# Mutations in a nanobody against ribosomal protein bS6

The target was small ribosomal subunit protein bS6 from Chloroflexota.

Target sequence: MREYELTFIVSPSGEEDQLQATIERVSRLVAGVEGEVTDVQPWGRRRLAYPIRHQRDGYFVTLRLRCRAQATAEIERALGLTEEVLRHLLVRWEAA

Starting nanobody (numbered sequentially, not by an antibody scheme): EVQLVESGGGLVQAGGSLRLSCVASGITIHYSIMAWYRQPPGNERDWVATILGGIISYADSVKGRFTVSRDNAKNTLYLQMNSLEPEDTATYYCWDGGKDIWGQGTLVTVSS

In silico complex, binder last:
């Protein structure tokens, strides 16, 4: 098991509670590969450096998660298919 | 309509404690992602802590000193702040992530 930071941007356009629903969906994806989300840090609504799918801003969220290194590809693949997620970045977490 | 009202701020000496409250109306906080943020004077709003279901997360700078809890019967979110430092001086805000709604803030001043 290794620790990772997953940052993703949730579209601000959508149904009520889309941010919460998206975080819960991502948590289930992580659990589905026997991983665990240990921390949730919402950064709030922030402006994008350039529009993504016609959005000029989005909700930024960083999760800390623990999973097998082999599971990271499946997590990223699933995030790429999640329409309300505009972008994601998964990096191995290293203590500073 | 959703409203969040923070209270409990004030002036406290370093090493002291305060408990902030956020009373919610128009939502049931048990089912919402809720967070505490703070805005130090002259600075941007910083994340402090989040609660979502059974996951409670803290910024490194407050971990071990601050505790989030909630009272579902009173629909109230709490932030217990212990071992306060002058760097904790800020206006503290309650945030509901489902509706993207903020409270008005409550000022905490920590003096040496």
């Amino acid at each position: 098991m290794r620790e990772y930071e997953l940052t993703f941007i949730v579209s601000p356009s959508g149904e009520e509670d889309q941010l919460q629903a998206t975080i819960e969906r991502v948590s289930r994806l992580v659990a589905g590969v026997e991983g665990e989300v240990t921390d949730v840090q919402p950064w709030g609504r922030r402006r994008l450096a350039y529009p993504i799918r016609h959005q000029r801003d989005g909700y930024f969220v960083t999760l800390r998660l623990r999973c097998r290194a082999q599971a990271t590809a499946e997590i990223e693949r699933a995030l790429g298919l999640t329409e309300e997620v505009l972008r994601h970045l998964l990096v191995r977490w290293e203590a500073a | 309509e959703v409203q969040l009202v923070e209270s409990g701020g004030g002036l406290v000496q370093a090493g002291g404690s305060l408990r902030l409250s956020c009373v919610a109306s128009g939502i049931t906080i048990h089912y919402s992602i809720m967070a505490w943020y703070r805005q130090p004077p002259g600075n941007e709003r910083d994340w402090v802590a989040t609660i979502l279901g059974g996951i409670i997360s803290y910024a490194d700078s407050v971990k071990g000193r601050f505790t989030v809890s909630r009272d579902n019967a009173k629909n109230t979110l709490y932030l217990q702040m212990n071992s306060l430092e002058p760097e904790d001086t800020a206006t503290y805000y309650c945030w509901d992530g489902g509706k993207d709604i903020w409270g008005q803030g409550t000022l905490v001043t920590v003096s040496s």

All structures and binding outcomes below were computed, and none was measured experimentally.

## 1. D100T

D100T was predicted to leave binding about as tight as in the starting design, which remained the baseline. In the binder's CDR3, Asp100 had hydrogen-bonded to target Tyr59 and rested against it. Thr100 lost the bond but touched both Tyr59 and target Leu19, so added nonpolar contact may have offset the loss.

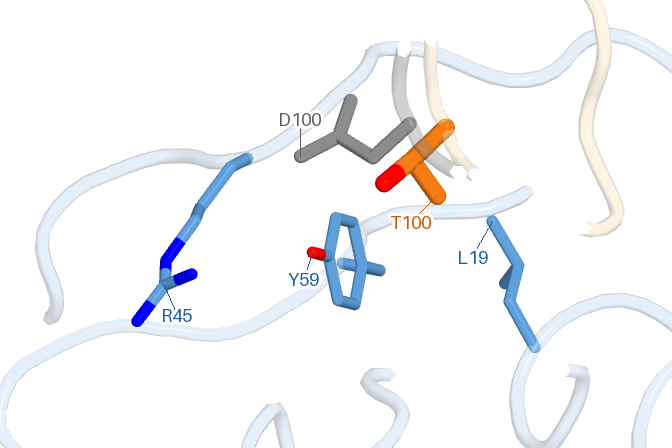
D100T near target Leu19, Arg45 and Tyr59, with the old side chain gray, the new one orange and target residues blue. Each close-up shows one of several predicted models, with close polar atoms joined by dashes; a bond that most other predictions lack is treated as absent in the text.

## 2. I33L/T50S

The I33L/T50S mutant had higher predicted affinity and became the baseline. In CDR1, Leu33 kept isoleucine's backbone hydrogen bond and packing with target Gln20. In CDR2, Ser50 still bonded to the backbone of target Val40 and touched Pro42, but no longer packed against Val40. Binder Ile55 gained contact with target Asp39. Removing two β-branched side chains may have eased the fit, though neither mutation could be credited alone.

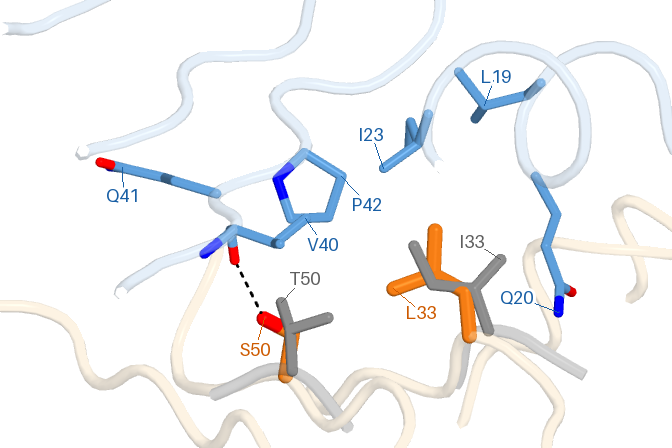
I33L/T50S with target Leu19, Gln20, Val40 and Pro42.

## 3. L33A/G97N

The binder bearing L33A/G97N fell far below the baseline in predicted binding and could not be placed reliably on the target. Alanine removed most of a side chain that had lain against target Gln20, while asparagine added bulk in CDR3 where Gly97 had only grazed target Leu19. Either lost packing or a constrained loop could have been responsible.

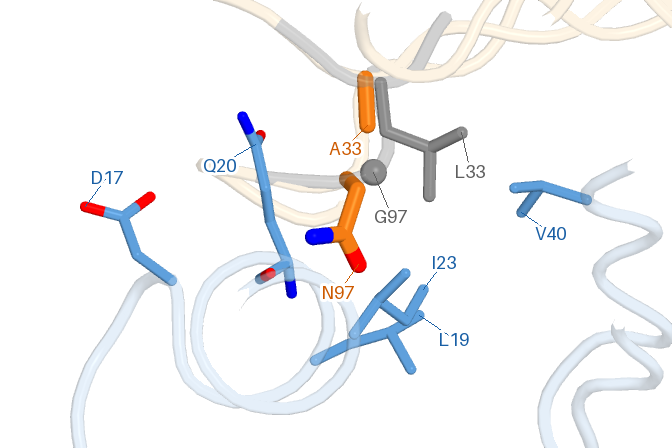
L33A/G97N laid onto the earlier pose, near target Asp17, Leu19 and Gln20.

## 4. S57R

S57R gave a much weaker predicted binder, with no dependable binding mode. Ser57 in CDR2 had sat against target Asp39 and hydrogen-bonded to the backbone of Val40, in a target strand. Arginine might in principle pair with Asp39, but it probably could not replace a short hydroxyl so close to the backbone.

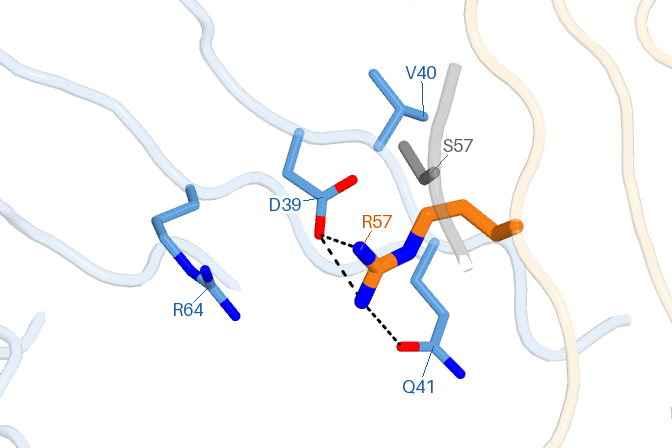
S57R with target Asp39, Val40, Gln41 and Arg64.

## 5. S57I

Carrying S57I, the binder was expected to attach far less firmly, and its position was again uncertain. Isoleucine is uncharged and shorter than arginine, but has no side-chain group able to bond to the backbone of target Val40. Together, the two mutants suggested a need for serine's small size, its hydroxyl or both.

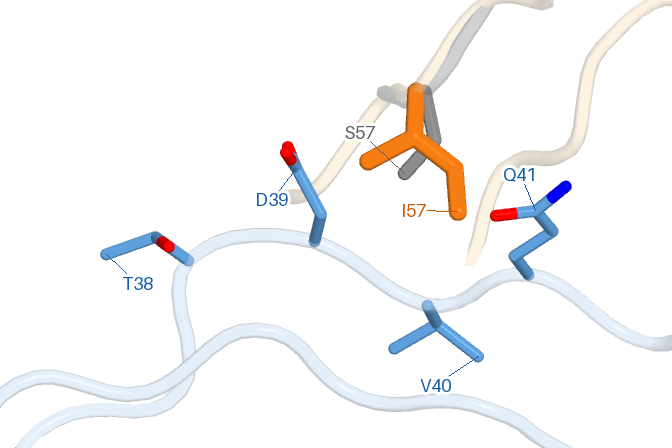
S57I laid onto the earlier pose, beside target Asp39, Val40 and Gln41.

## 6. W95L/G97K

The W95L/G97K mutant was predicted to bind much less tightly than the baseline and had no well-defined pose. Trp95 in CDR3 had spanned target Leu19 and Pro42, a gap that leucine may be too small to fill. However, binder Gly97 had now been replaced in two unfavorable mutants, so its loss was also a possible cause.

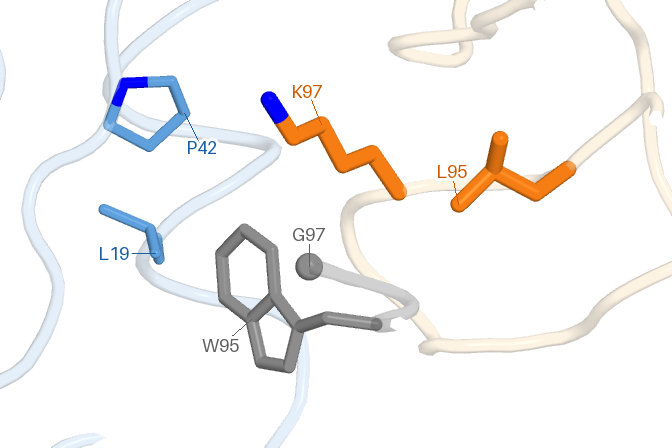
W95L/G97K with target Leu19 and Pro42.

## 7. I55Y/S57L

I55Y/S57L probably weakened binding greatly, as the prediction yielded no trustworthy complex. Ile55 in CDR2 had covered target Val37, Asp39 and Val40, and Ser57 had bonded to the Val40 backbone. Losing that serine could have sufficed, given the earlier single mutants, so little could be concluded about Tyr55.

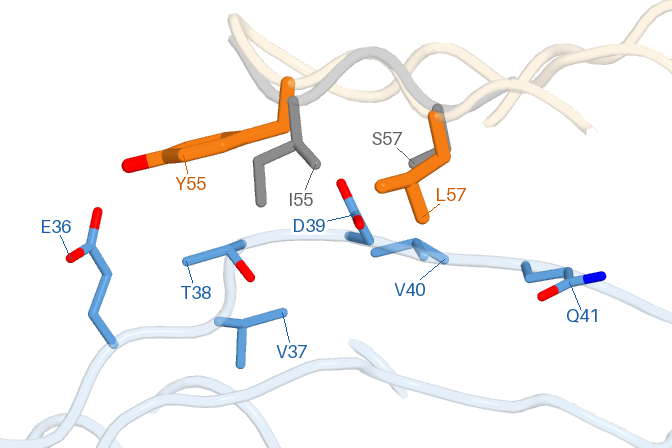
I55Y/S57L laid onto the earlier pose, along target Val37, Asp39 and Val40.

## 8. S50T/K99S

The computed affinity of S50T/K99S was about the same as that of the baseline, which was retained. Thr50 kept the bond to the backbone of target Val40 and restored packing on that residue. In CDR3, Ser99 gave up lysine's salt bridge to target Glu16 and made no lasting contact. Either both changes mattered little or their effects canceled.

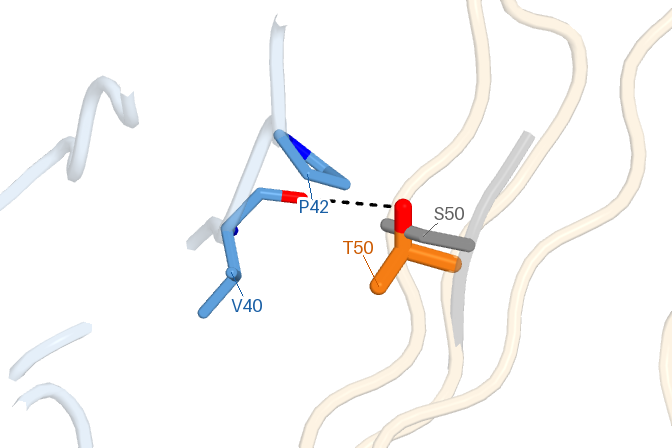
S50T with target Val40 and Pro42.

## 9. D100N

The binder bearing D100N outperformed the baseline in the prediction and replaced it. Asn100 kept the hydrogen bond to target Tyr59, though not the packing. Binder Leu33 gained contact with target Pro42, framework Trp47 reached target Trp43, and binder Ser57 bonded to target Asp39. Binder Leu52 and Lys99 eased away from target Gln20 and Glu16, respectively.

Removing a negative charge near Glu16 may have helped. Neutral threonine had brought no gain, however, so the benefit seemed to require keeping the Tyr59 bond as well.

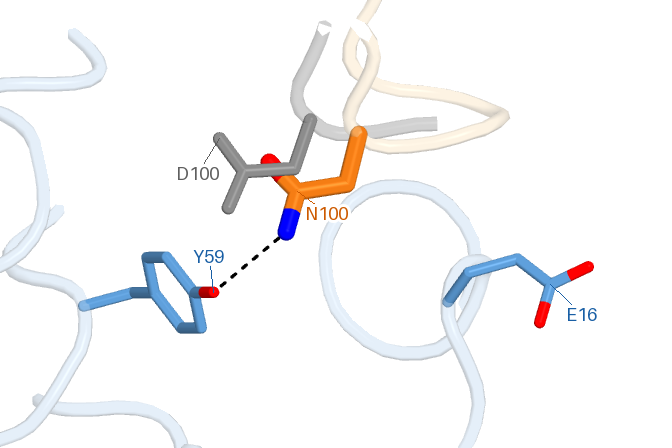
D100N with target Glu16 and Tyr59.

## 10. L52V

L52V produced a weaker predicted binder than the baseline. Leu52 in CDR2 had lightly brushed target Gln20, Ile23, Glu24 and Val40, whereas the shorter valine settled against Val40 alone. Some contacts formed elsewhere, including a backbone bond from binder Gly98 to target Asp17, but the three gained with D100N disappeared. Valine was apparently too short to reach the target helix.

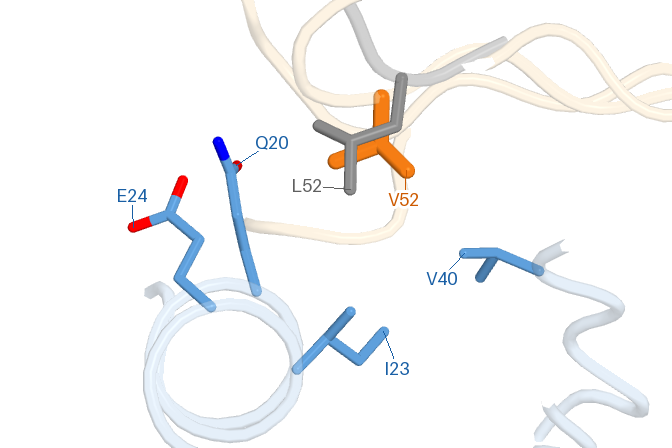
L52V with target Gln20, Ile23, Glu24 and Val40.

## 11. L52F

With L52F, the binder was expected to attach more firmly, and this mutant became the baseline. Phe52 packed against target Gln20, Ile23 and Glu24, which leucine had only skimmed. The ring probably filled space along the helix, covering Ile23 and the aliphatic parts of its polar neighbors. Predicted binding thus rose with size from valine through leucine to phenylalanine.

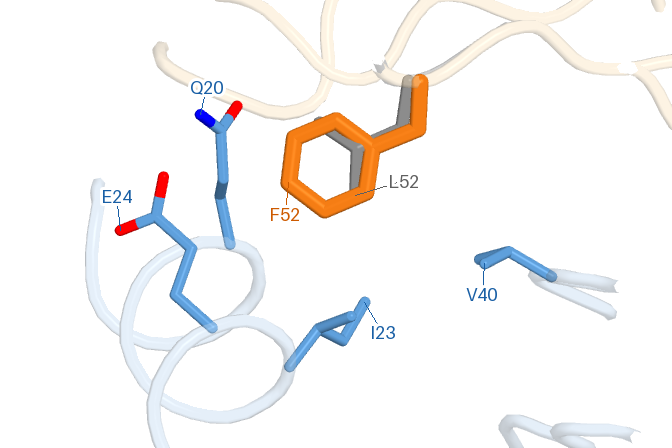
L52F with target Gln20, Ile23, Glu24 and Val40.

## 12. Y31E/K99S

The Y31E/K99S mutant was predicted to bind about as tightly as the baseline and was not carried forward. Tyr31 in CDR1 had made a backbone hydrogen bond to target Gln20, while Glu31 only approached Gln20 and Glu24. Binder residue 99 made marginal contact with target Glu16 as either lysine or serine. Binder Leu33 and Phe52 also lost packing on target Pro42 and Gln20, respectively. The contacts did not explain why these losses were tolerated.

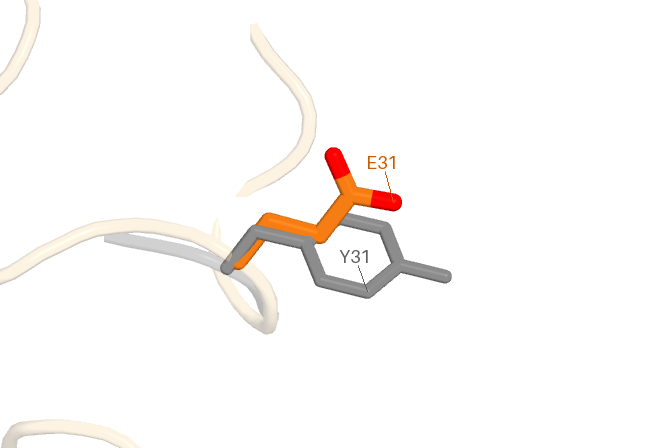
Y31E, with no target residue close enough to be drawn.

## 13. I55W/K99T

I55W/K99T left predicted binding far weaker, with no reliable placement on the target. Binder Lys99 had been making little contact with target Glu16, and mutants with serine there had been tolerated. The likelier cause was therefore the bulky tryptophan, which may not fit where Ile55 met target Val37, Asp39 and Val40, although it was not tested alone.

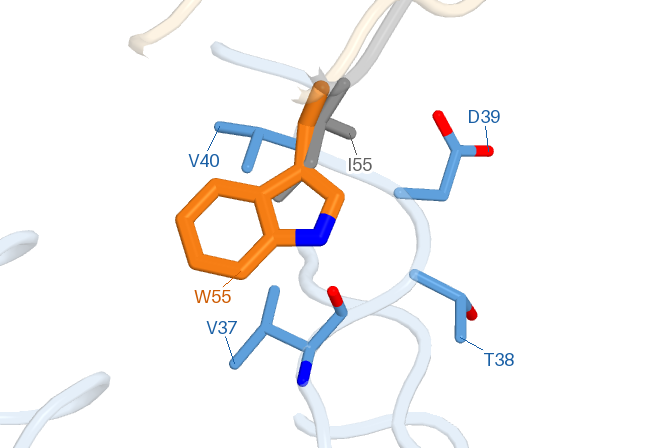
I55W with target Val37, Thr38, Asp39 and Val40.

## 14. F52N/I55Y

The modelled affinity of F52N/I55Y matched that of the baseline, which was kept. The binder adopted a different pose, however. Asn52 hydrogen-bonded to target Gln20 in place of phenylalanine's packing along the helix, and Tyr55 lay against target Pro42 rather than Val37, Asp39 and Val40. The result therefore did not show that either residue suited the original arrangement.

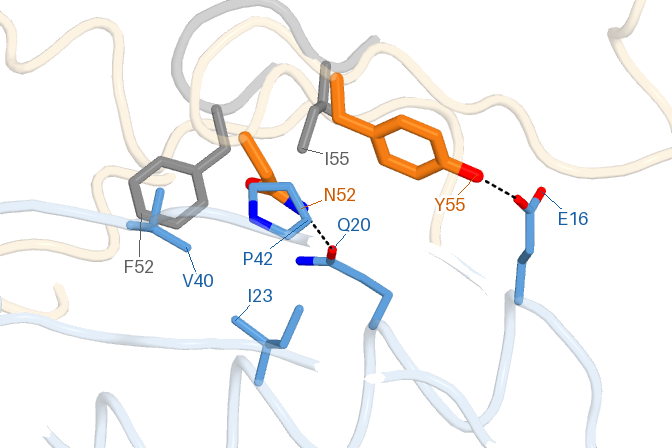
F52N/I55Y with the old binder laid onto the new pose, near target Gln20, Ile23, Val40 and Pro42.

## 15. L33V/G98D

The binder bearing L33V/G98D performed far worse than the baseline in the prediction, and its pose was unresolved. Binder Leu33 and Gly98 had both made backbone bonds to target Gln20, and Leu33 had also contacted target Val40 and Pro42. Valine may have lacked that reach, and aspartate may have been repelled by target Glu16 and Asp17. The two effects could not be separated.

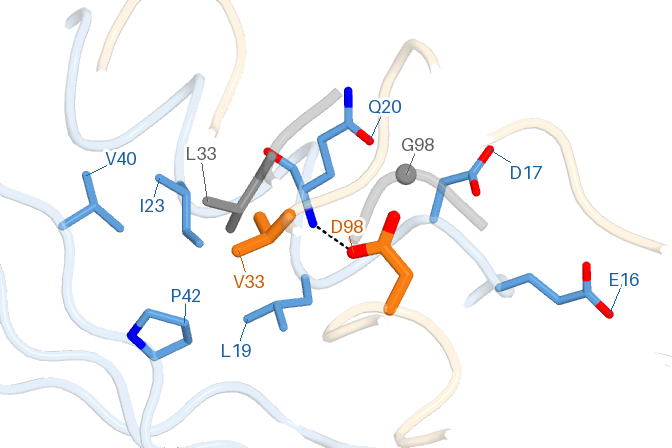
L33V/G98D with target Glu16, Asp17, Gln20, Val40 and Pro42.

## 16. Y31F/S57Q

Y31F/S57Q was a much weaker predicted binder and gave no credible complex. Binder Tyr31 had bonded to target Gln20 through its backbone, which phenylalanine should permit. Binder Ser57 had bonded to both target Asp39 and the Val40 backbone, making its replacement the more plausible cause. If so, polarity alone was insufficient, and glutamine was too long for the site.

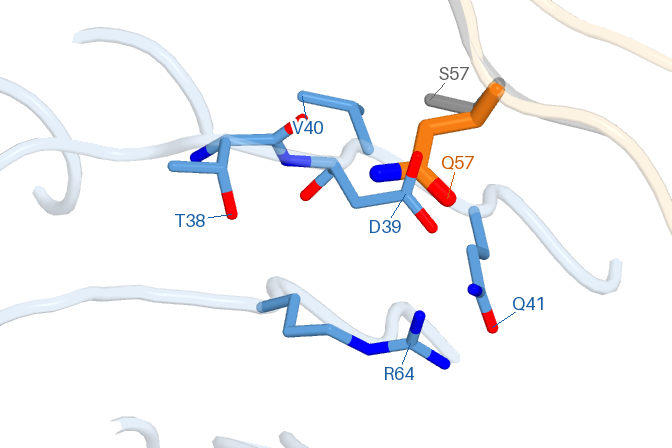
S57Q laid onto the earlier pose, beside target Asp39, Val40, Gln41 and Arg64.

## 17. Y31Q/G98R

Carrying Y31Q/G98R, the binder was expected to hold the target more firmly, and it became the baseline. Both binder positions kept their backbone hydrogen bonds to target Gln20, and Arg98 additionally packed against that residue. Its long side chain offered surface that glycine lacked. Its charge may also have suited this acidic region, although it formed no salt bridge.

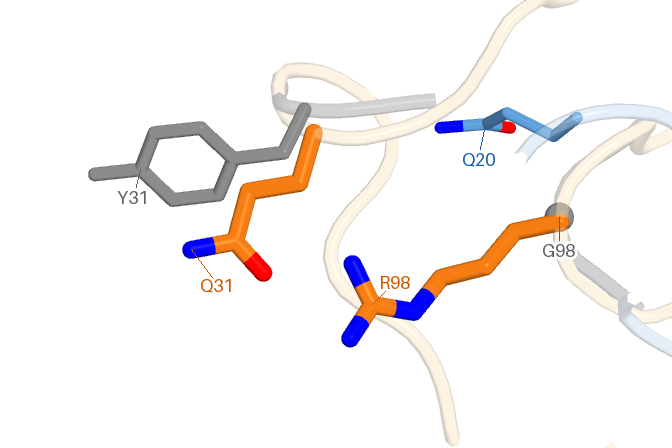
Y31Q/G98R with target Gln20.

## 18. R98G

The R98G revertant was predicted to bind far less tightly than the baseline. Binder Gly98 retained the backbone bond to target Gln20 but lost the side-chain packing. Because binder Gln31 remained, this mutant isolated a large contribution from Arg98 in that background and gave no sign that Y31Q helped on its own.

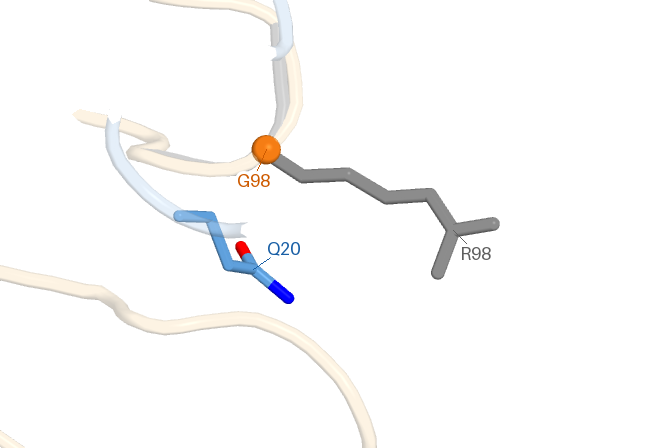
R98G with target Gln20.

## 19. S32P

S32P greatly weakened predicted binding, and the baseline was retained. Residue 32 in CDR1 hardly contacted target Gln20 as either serine or proline, but its surroundings changed. Binder Gln31 lost its backbone bond to Gln20, and binder Leu33 lost contact with target Pro42. Binder Phe52 exchanged packing on target Gln20 for Val40, and binder Ser57 gained packing on target Asp39. Proline, which restricts the backbone and lacks an amide hydrogen, probably distorted the loop.

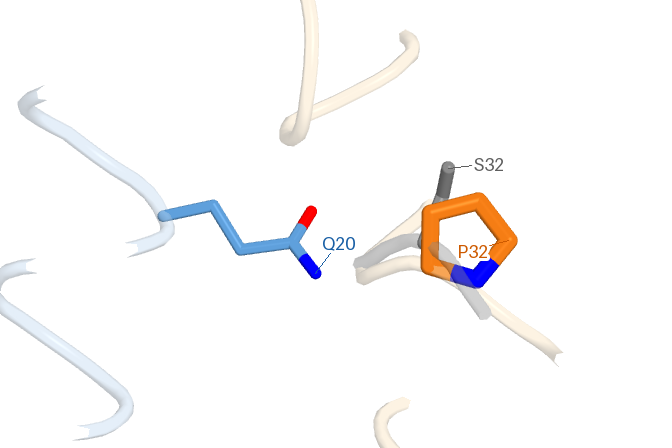
S32P with target Gln20.

## Final design and target preferences

The best design was that of mutant 17, which carried Y31Q/I33L/T50S/L52F/G98R/D100N. It had a confidently modelled interface and far stronger predicted binding than the starting nanobody.

Final sequence: EVQLVESGGGLVQAGGSLRLSCVASGITIHQSLMAWYRQPPGNERDWVASIFGGIISYADSVKGRFTVSRDNAKNTLYLQMNSLEPEDTATYYCWDGRKNIWGQGTLVTVSS

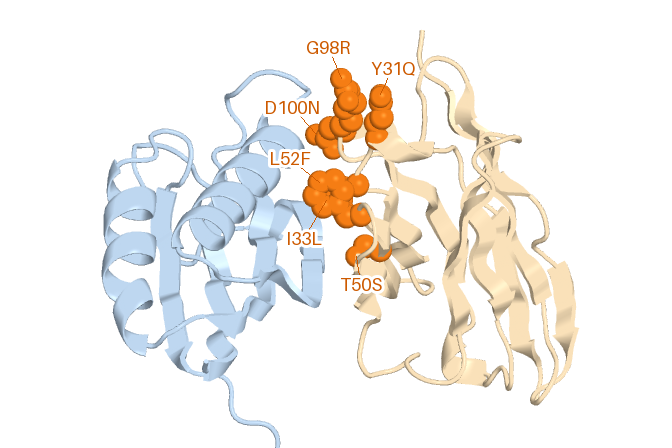
The final complex, with the target pale blue, the binder pale orange and side chains that differ from the start shown as orange spheres.

The predictions favored a binder that gripped both the target helix around Gln20 and the strand from Val37 to Trp43. At the helix, the backbones of binder residues 31, 33 and 98 bonded to Gln20. The preferred side chains were leucine at binder position 33, a large aromatic at 52 and arginine at 98. Binder Trp95 bridged target Leu19 and Pro42, and a neutral amide at binder position 100 suited target Tyr59.

Along the strand, the predictions favored small hydroxyl residues that could reach the Val40 backbone: serine at binder position 57, and serine or possibly threonine at 50. Binder Ile55 supplied compact hydrophobic contact. Framework Tyr37 bonded to the backbone of target Pro42 and framework Trp47 covered target Gln41 to Trp43, though neither was varied. Binder side chains at 31 and 99 appeared less critical, even though Lys99 paired with target Glu16 in the final model.

The predictions disfavored every larger residue tried at binder position 57, valine at 52, proline at 32 and a return to glycine at 98. On the weaker evidence of double mutants, they also argued against shrinking residue 33 or 95, replacing Gly97, or placing tryptophan at 55 or aspartate at 98.